Designing a nanobody against an Enterobacter tail assembly chaperone

The target is a tail assembly chaperone from Enterobacter, possibly a single domain of it.

Target sequence: MIMGTAYVWSPSSSGFYPESEKERLKEIGAWPSDGVEVTEEEYEALFQVPPGKYIDTVDGRPGWVSAPTPPNSELLAKAISDLSAVYKSDINELNTAYLAAIVNDGPTEATKQLAVRNQITARKAKYATDIQEAKSRYPV

Starting nanobody, numbered sequentially along the chain: QVQLQESGGGLVQAGGSLRLSCAVSGITFSRLVMYWYRQAPGKQRELVAIILNDRNIHYADSAKGRFTISRDNTKNTVYLQMDNLKPEDTAVYYCNASLKKKDYWGQGTQVTVSS

Predicted starting complex, target first:
């Protein structure tokens, strides 16, 4: 019979304990001593969690709290990974263009090779700058 | 229809390790309290571990320090990592969930630890 309480919330363990399991959990010493009564309706409403939040204790009861911001070390690692992936792709394309310039003999061969070499040099310089900008954005 | 399917049992030498899995279907997994039990021949079924969430885990004394329960809500699966296994750990291992006074049990997976 539903009497308005379907769960208890334990602030110390940050968890719901179903009332239907109370006897079994008490026998094994796992039923919380600090449980706060929660109805089935409250329980279901709490699981409609807004973006960027998770369920934890708010003023002694279950509620929504904001997820922590990732540390700068994680943000920097992600930024470097993204920059490296684009860099590798761009360099691979330029290396392919350079090989094509070597294979295609002709009166403008040296000019084409130099142009691609300059593009490779510029791309490497841009990558180094992008890495320094990321480090400035996410100091560790 | 709710189904619990254990896997990962087998024969292992003493001191070895096994990882049991319990795949759950037909029910909202992320909100379940999940239990591992075991039953040796001629003995009553006994609790091994309980997981309510990542922060609320309980072990029987016989399992503490050697067994680790975990869950993956994206795979609807609960795990039991068993390390430093002993012959007395030989049993059929069952996963269990209960919802609204109904118990759901898997068919069990045999774990045999040789000396």
């Amino acid at each position: 019979m539903i009497m308005g309480t379907a769960y208890v919330w334990s602030p110390s363990s940050s968890g719901f304990y179903p009332e239907s399991e109370k006897e079994r959990l008490k026998e094994i010493g796992a039923w919380p001593s600090d449980g706060v009564e929660v109805t089935e309706e409250e329980y279901e409403a709490l699981f409609q969690v807004p973006p960027g939040k998770y369920i934890d204790t708010v003023d002694g009861r279950p509620g929504w709290v904001s997820a922590p911001t990732p540390p700068n070390s994680e943000l920097l690692a992600k930024a470097i990974s993204d920059l490296s992936a684009v860099y590798k792709s761009d360099i691979n394309e330029l290396n392919t263009a350079y090989l094509a310039a070597i294979v295609n003999d002709g009166p403008t061969e040296a000019t084409k090779q130099l142009a691609v070499r300059n593009q490779i040099t510029a791309r490497k310089a841009k990558y180094a700058t992008d890495i320094q900008e990321a480090k400035s954005r996410y100091p560790v | 229809q709710v189904q619990l399917q254990e896997s990962g049992g087998g024969l292992v030498q003493a001191g070895g390790s096994l990882r049991l899995s319990c795949a759950v279907s037909g029910i909202t997994f992320s909100r379940l309290v999940m239990y591992w039990y075991r039953q040796a021949p001629g003995k009553q079924r006994e609790l091994v571990a309980i997981i309510l969430n990542d922060r609320n885990i309980h072990y029987a004394d016989s399992a503490k320090g050697r067994f680790t329960i975990s869950r993956d809500n994206t795979k609807n699966t609960v795990y039991l990592q068993m390390d430093n296994l002993k012959p007395e750990d030989t049993a059929v291992y069952y996963c269990n969930a209960s919802l609204k006074k109904k118990d759901y049990w898997g068919q069990g997976t045999q774990v045999t630890v040789s000396s």

All structures and binding changes here are computational predictions, not experimental observations.

Round 1 makes two substitutions in the binder's CDR3, S98I and D103M. Ser98 hydrogen-bonds to the target's Glu21, and Asp103, also near Glu21, forms a salt bridge with the target's Arg24. The predicted verdict is weaker binding than the parent sequence, the best design so far. No reliable pose emerges, perhaps because hydrophobic side chains cannot satisfy these charged partners.

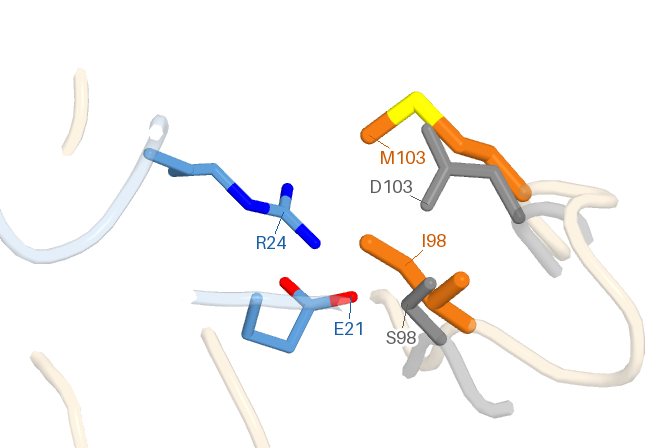
S98I and D103M near target Glu21 and Arg24, with old side chains gray, new ones orange and target residues blue. Here and below, any dashes link polar atoms that lie close in one sampled model; the text follows the consensus of the predictions, so the two can differ.

Round 2 combines Y35I, L52V and D103G. Tyr35 in CDR1 hydrogen-bonds to target Glu21 and rests against Arg24 and Leu25, Leu52 in CDR2 meets target Tyr17, and Asp103 pairs with Arg24. After these substitutions, affinity is expected to fall. The model cannot place the binder confidently, and all three shorter side chains may miss their partners.

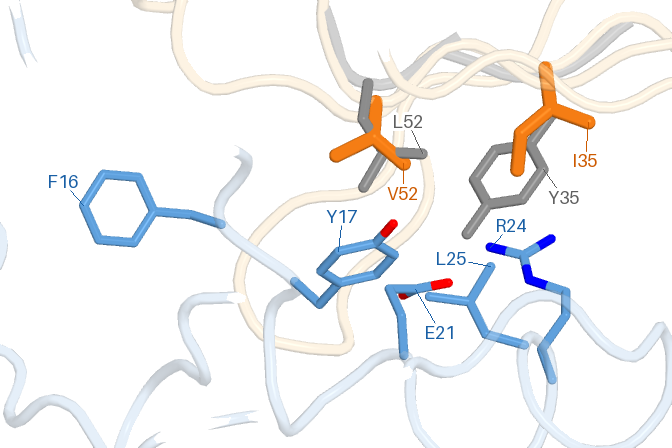
Y35I and L52V with target Tyr17, Glu21, Arg24 and Leu25.

Round 3 tests R55H in CDR2, where Arg55 only grazes target Ser13, Ser14 and Asp56. With histidine here, predicted binding stays flat, and the parent stands. His55 makes no lasting contact, the pose shifts, and binder Asn56 loses its hydrogen bond to Ser13 and its packing against Tyr17. The contacts do not explain why this costs so little.

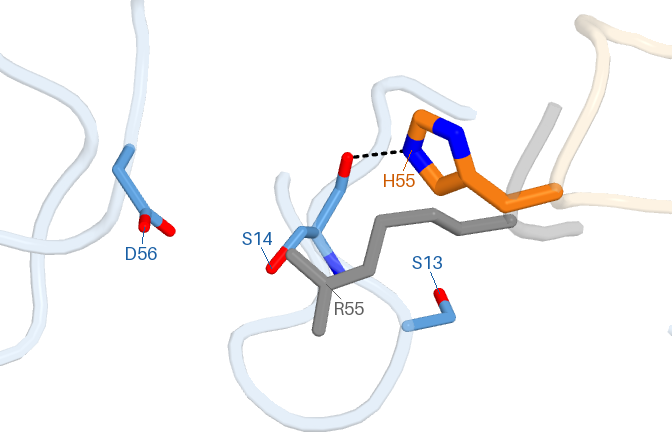
R55H with target Ser13, Ser14 and Asp56.

Round 4 brings R31K, H58T and D103H. Arg31 in CDR1 lies against target Tyr43 and Phe47 and pairs with Glu44, His58 in CDR2 touches target Ala30, and Asp103 bridges to Arg24. This variant seems, in the model, to bind less strongly than the parent. Its pose is uncertain. Lysine keeps the positive charge, so the missing acid at 103 is one suspect.

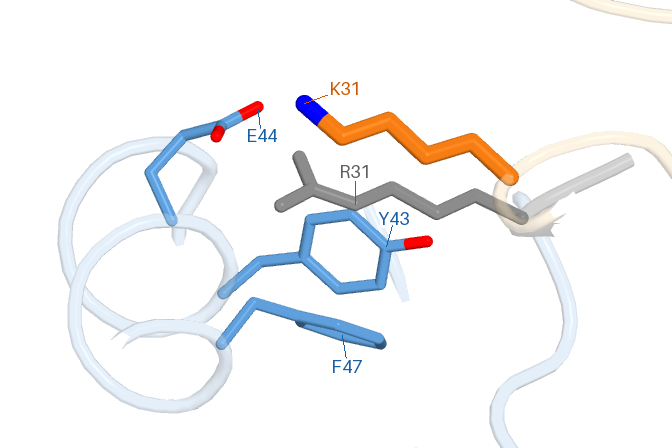
R31K with target Tyr43, Glu44 and Phe47.

Round 5 tries R31I, N53T and S98N. Arg31 and Ser98 engage target Glu44 and Glu21 respectively, while Asn53 in CDR2 brushes the target from Ser13 to Gly15. The computed verdict is worse binding, without a dependable pose. Isoleucine cannot form a salt bridge, which may contribute.

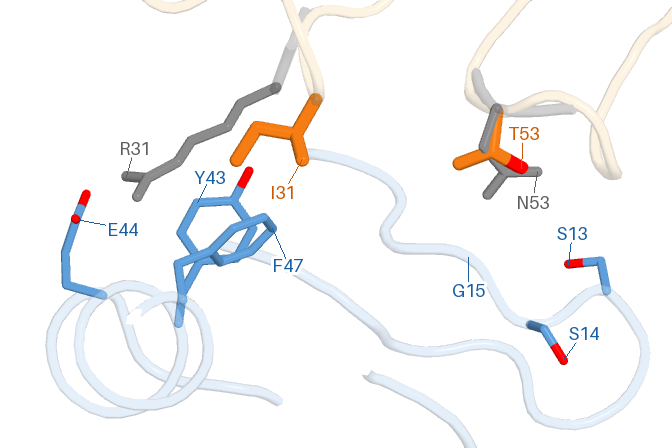
R31I and N53T with target Ser13 to Gly15, Tyr43, Glu44 and Phe47.

Round 6 makes H58Y alone, replacing the histidine that rests on target Ala30. Afterward, predicted affinity is level with the parent, which is retained. Tyr58 keeps Ala30 and adds packing and a hydrogen bond with target Tyr17. A larger ring evidently fits, but extra contacts need not bring a gain.

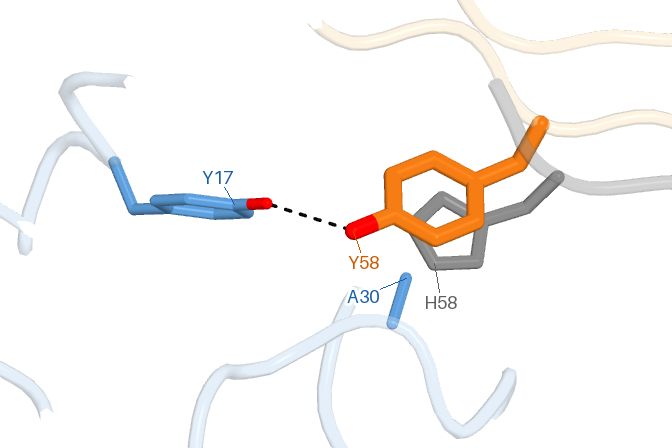
H58Y with target Tyr17 and Ala30.

Round 7 combines Y35S, N53S and N56Y. Tyr35 sits against the target helix bearing Glu21 and Arg24, Asn53 skims the region around Ser14, and Asn56 in CDR2 hydrogen-bonds to target Ser13 and Tyr17. If all three change, binding is predicted to go down. No trustworthy pose results; serine may leave a gap at 35, or tyrosine may crowd 56.

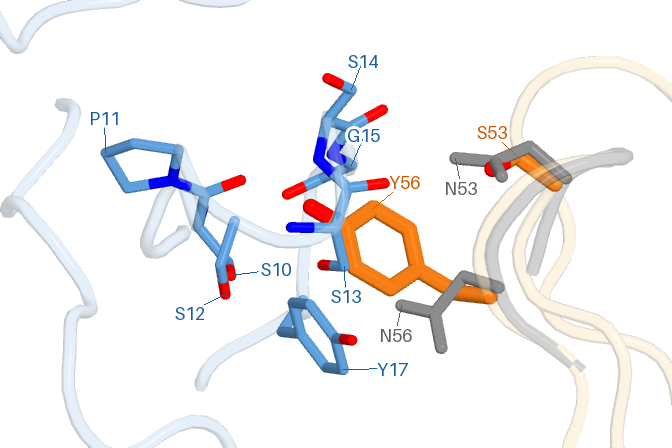
N56Y and N53S with target Ser10 to Gly15 and Tyr17.

Round 8 makes Y35M, I50L and N56Q. Tyr35 bonds to target Glu21, Ile50 in CDR2 nestles against target Leu25 and Ile28, and Asn56 bonds to Ser13 and Tyr17. The variant appears to match the parent in modelled binding and is not adopted.

Met35 retains only Arg24, and Leu50 only Leu25. Gln56 lies against Gly15 and Tyr17 and bonds to the backbone of target Phe16. Binder Lys101 gains contact with target Ser20, while binder Tyr37 loses its bond to Arg24. Gains and losses plausibly cancel.

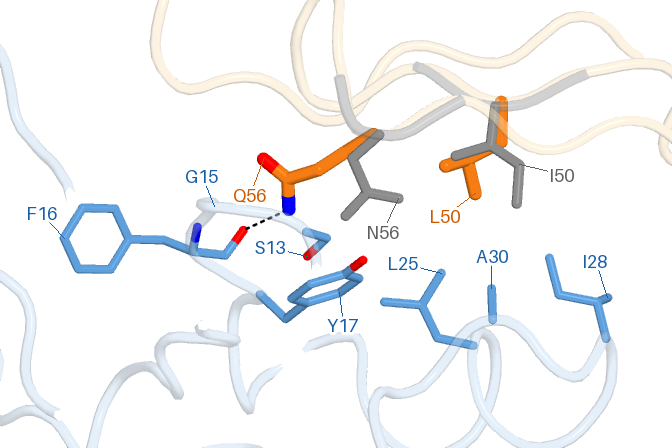
N56Q and I50L with target Ser13, Phe16, Tyr17, Leu25 and Ile28.

Round 9 tests N53D, at the asparagine that skims target Ser13, Ser14 and Gly15. The predicted verdict is improved binding, and this becomes the parent sequence. Asp53 itself hardly touches the target, but binder Asn56 gains a hydrogen bond to the Ser13 backbone and His58 gains one to Tyr17. The benefit is probably indirect, through a better-seated CDR2.

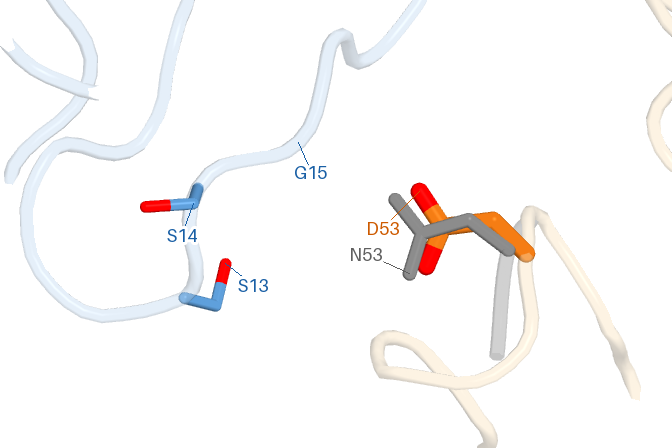
N53D with target Ser13, Ser14 and Gly15.

Round 10 introduces R55Y, N56Q and S98Y. Arg55 now hydrogen-bonds to the backbone of target Ser14, Asn56 holds Ser13 and Tyr17, and Ser98 bonds to Glu21. After these substitutions, computed affinity drops sharply and the pose is unreliable. Gln56 was tolerated in round 8, so the two bulky tyrosines are likelier causes.

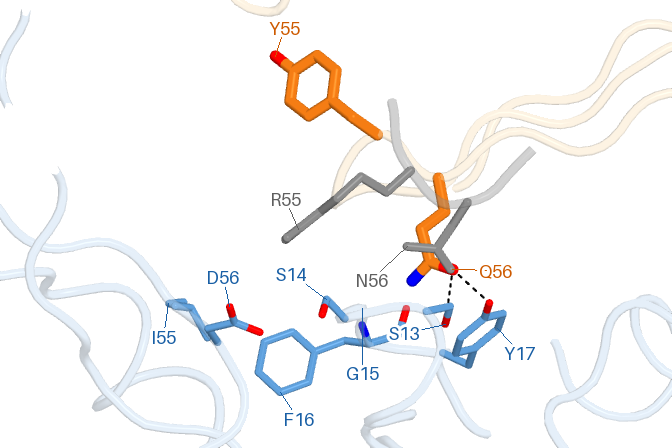
N56Q and R55Y with target Ser13 to Tyr17, Ile55 and Asp56.

Round 11 pairs L52M with S98R. Leu52 leans on target Tyr17, and Ser98 bonds to target Glu21. With both applied, predicted binding goes far down, and no pose is convincing. Arginine complements glutamate in charge but may be too large here, although methionine could share the blame.

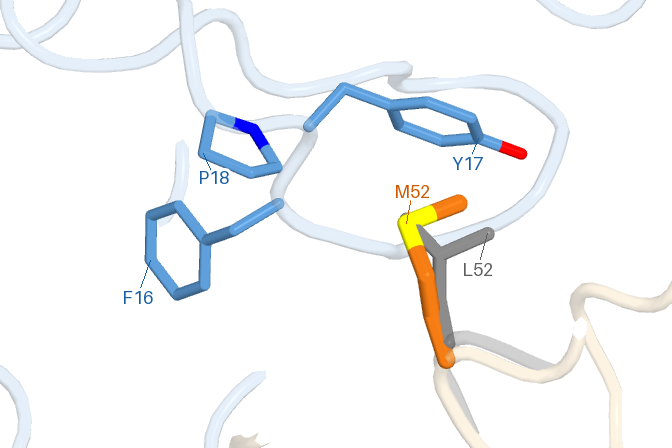
L52M with target Phe16, Tyr17 and Pro18.

Round 12 makes N56P, replacing the asparagine bonded to target Ser13 and Tyr17. The variant is expected to bind much less strongly than the parent. Pro56 holds no stable contact and the binder moves. Its Arg31 gains Glu40 and its Asp53 gains Tyr43, but Arg31 leaves Phe47 and Ile50 leaves Leu25 and Ile28. Proline cannot donate hydrogen bonds and restricts the backbone, which probably unseats CDR2.

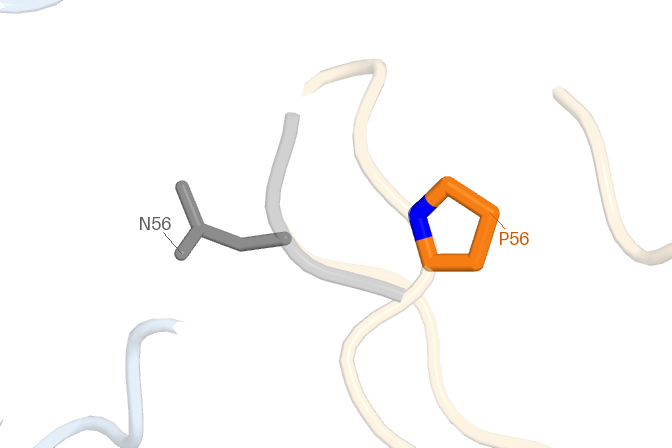
Close-up of N56P in the binder.

Round 13 combines Y35L, I50L and L52A. Tyr35 contacts target Glu21 and Arg24, Ile50 covers Leu25 and Ile28, and Leu52 meets Tyr17. The modelled verdict is far weaker binding, with no secure pose. Leu50 was tolerated in round 8, pointing tentatively to lost reach at 35 or 52.

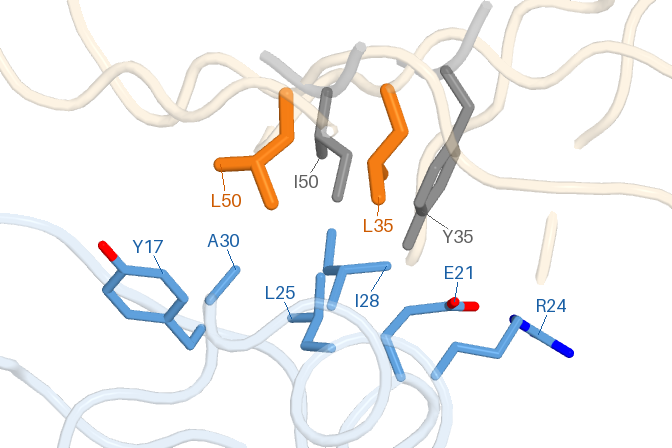
I50L and Y35L with target Tyr17, Glu21, Arg24, Leu25 and Ile28.

Round 14 tries I50N, R55L and D103Y. The old residues respectively cover target Leu25 and Ile28, bond to the Ser14 backbone, and pair with Arg24. Afterward, predicted affinity is far below the parent's, and the pose is unresolved. Each substitution mismatches its partner's chemistry, so any could be responsible.

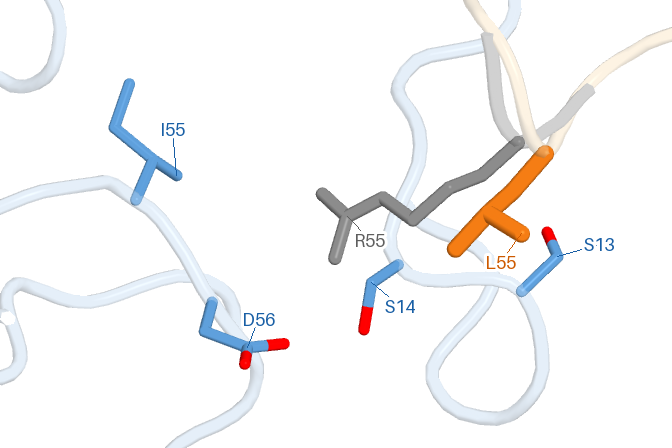
R55L with target Ser13, Ser14, Ile55 and Asp56.

Round 15 makes S98A and K100R in CDR3. Ser98 bonds to target Glu21, while Lys100 has no consistent partner. If both are applied, predicted binding goes up, and both enter the parent sequence. Ala98 sits against Glu21, and Arg100 forms a salt bridge with target Glu40. The serine's hydrogen bond looks dispensable and the new bridge may help, though neither substitution is tested alone.

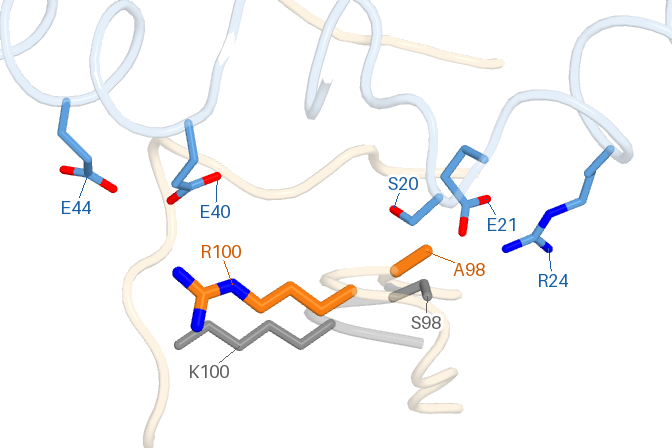
S98A and K100R with target Glu21, Arg24, Glu40 and Glu44.

Round 16 brings T28S, S30N and K101G. Thr28 and Ser30 in CDR1 make no persistent contact, and Lys101 in CDR3 rests on target Ser20. The variant seems to bind more strongly in the model and becomes the parent. Ser28 remains free, Asn30 meets target Phe47, and Gly101 scarcely reaches Ser20. Added packing or a more flexible CDR3 could explain the gain.

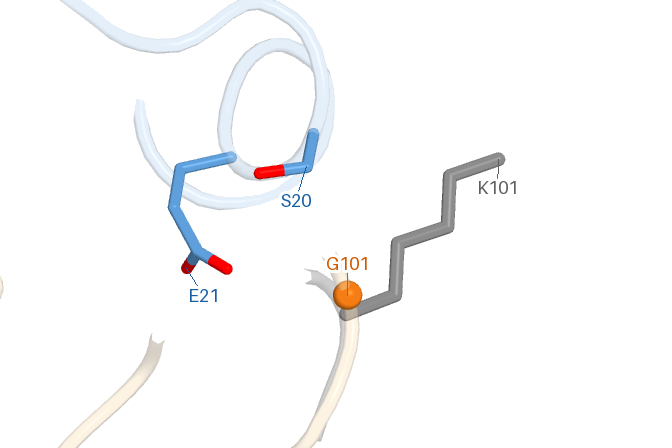
K101G with target Ser20 and Glu21.

Round 17 tests R31F, where Arg31 pairs with target Glu44 and lies against Phe47. The predicted verdict is weaker binding, so arginine stays. Phe31 packs against Tyr43 and Phe47, but aromatic contact apparently does not repay the lost salt bridge.

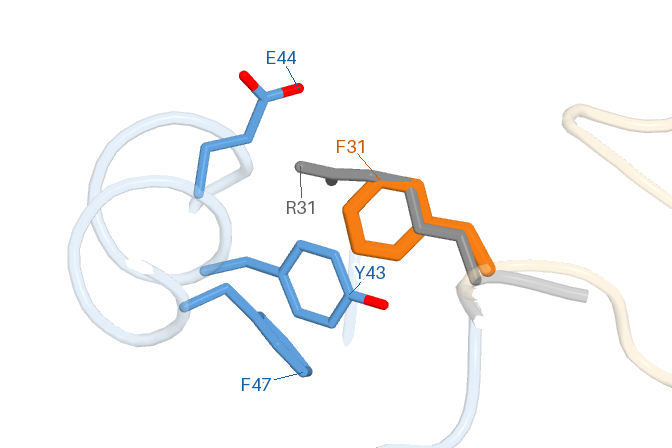
R31F with target Tyr43, Glu44 and Phe47.

Round 18 makes D103E, at the aspartate paired with target Arg24. After this substitution, computed affinity is about equal to the parent's, and aspartate is kept. Glu103 preserves the bridge, suggesting that charge matters more than length.

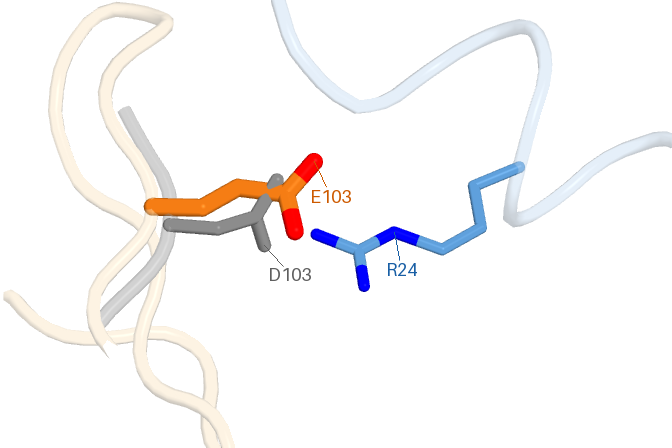
D103E with target Arg24.

The best design comes from round 16 and carries T28S, S30N, N53D, S98A, K100R and K101G. It is predicted to bind far better than the starting nanobody, with moderate confidence in the interface.

Final sequence: QVQLQESGGGLVQAGGSLRLSCAVSGISFNRLVMYWYRQAPGKQRELVAIILDDRNIHYADSAKGRFTISRDNTKNTVYLQMDNLKPEDTAVYYCNAALRGKDYWGQGTQVTVSS

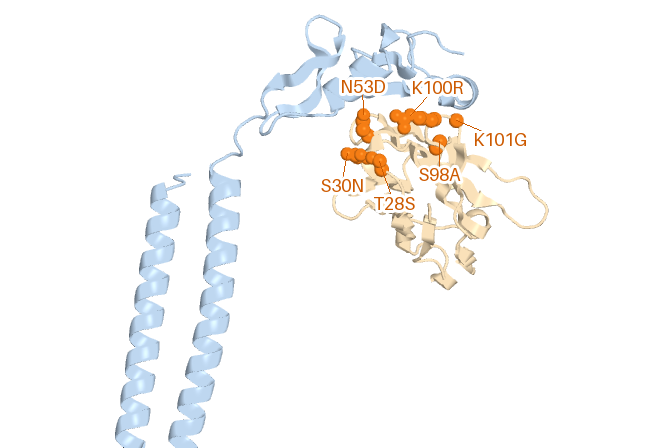
The final complex, with the target pale blue, the binder pale orange and side chains that differ from the start as orange spheres.

Against this target, the predictions favor arginines at binder positions 31 and 100, facing the acidic Glu40 and Glu44, with Arg31 and Asn30 also covering Phe47. Target Arg24 is served by an acid at 103 and hydrogen bonds from Tyr35, Tyr37 and Asn96. Beside target Glu21, a small residue at 98 appears preferable. Hydrophobic Val33, Leu47, Ile50 and Leu52 cover the target's Pro18, Ile28, Leu25 and Tyr17. In CDR2, the predictions favor aspartate at 53 and an amide at 56, with Arg55, Asn56 and His58 bonding to the target around Ser13, Ser14 and Tyr17.

The clearest things to avoid are proline at 56 and phenylalanine at 31. Removing the acid at 103, enlarging 98 and shrinking 52 also accompany predicted losses, though only in combination with other substitutions.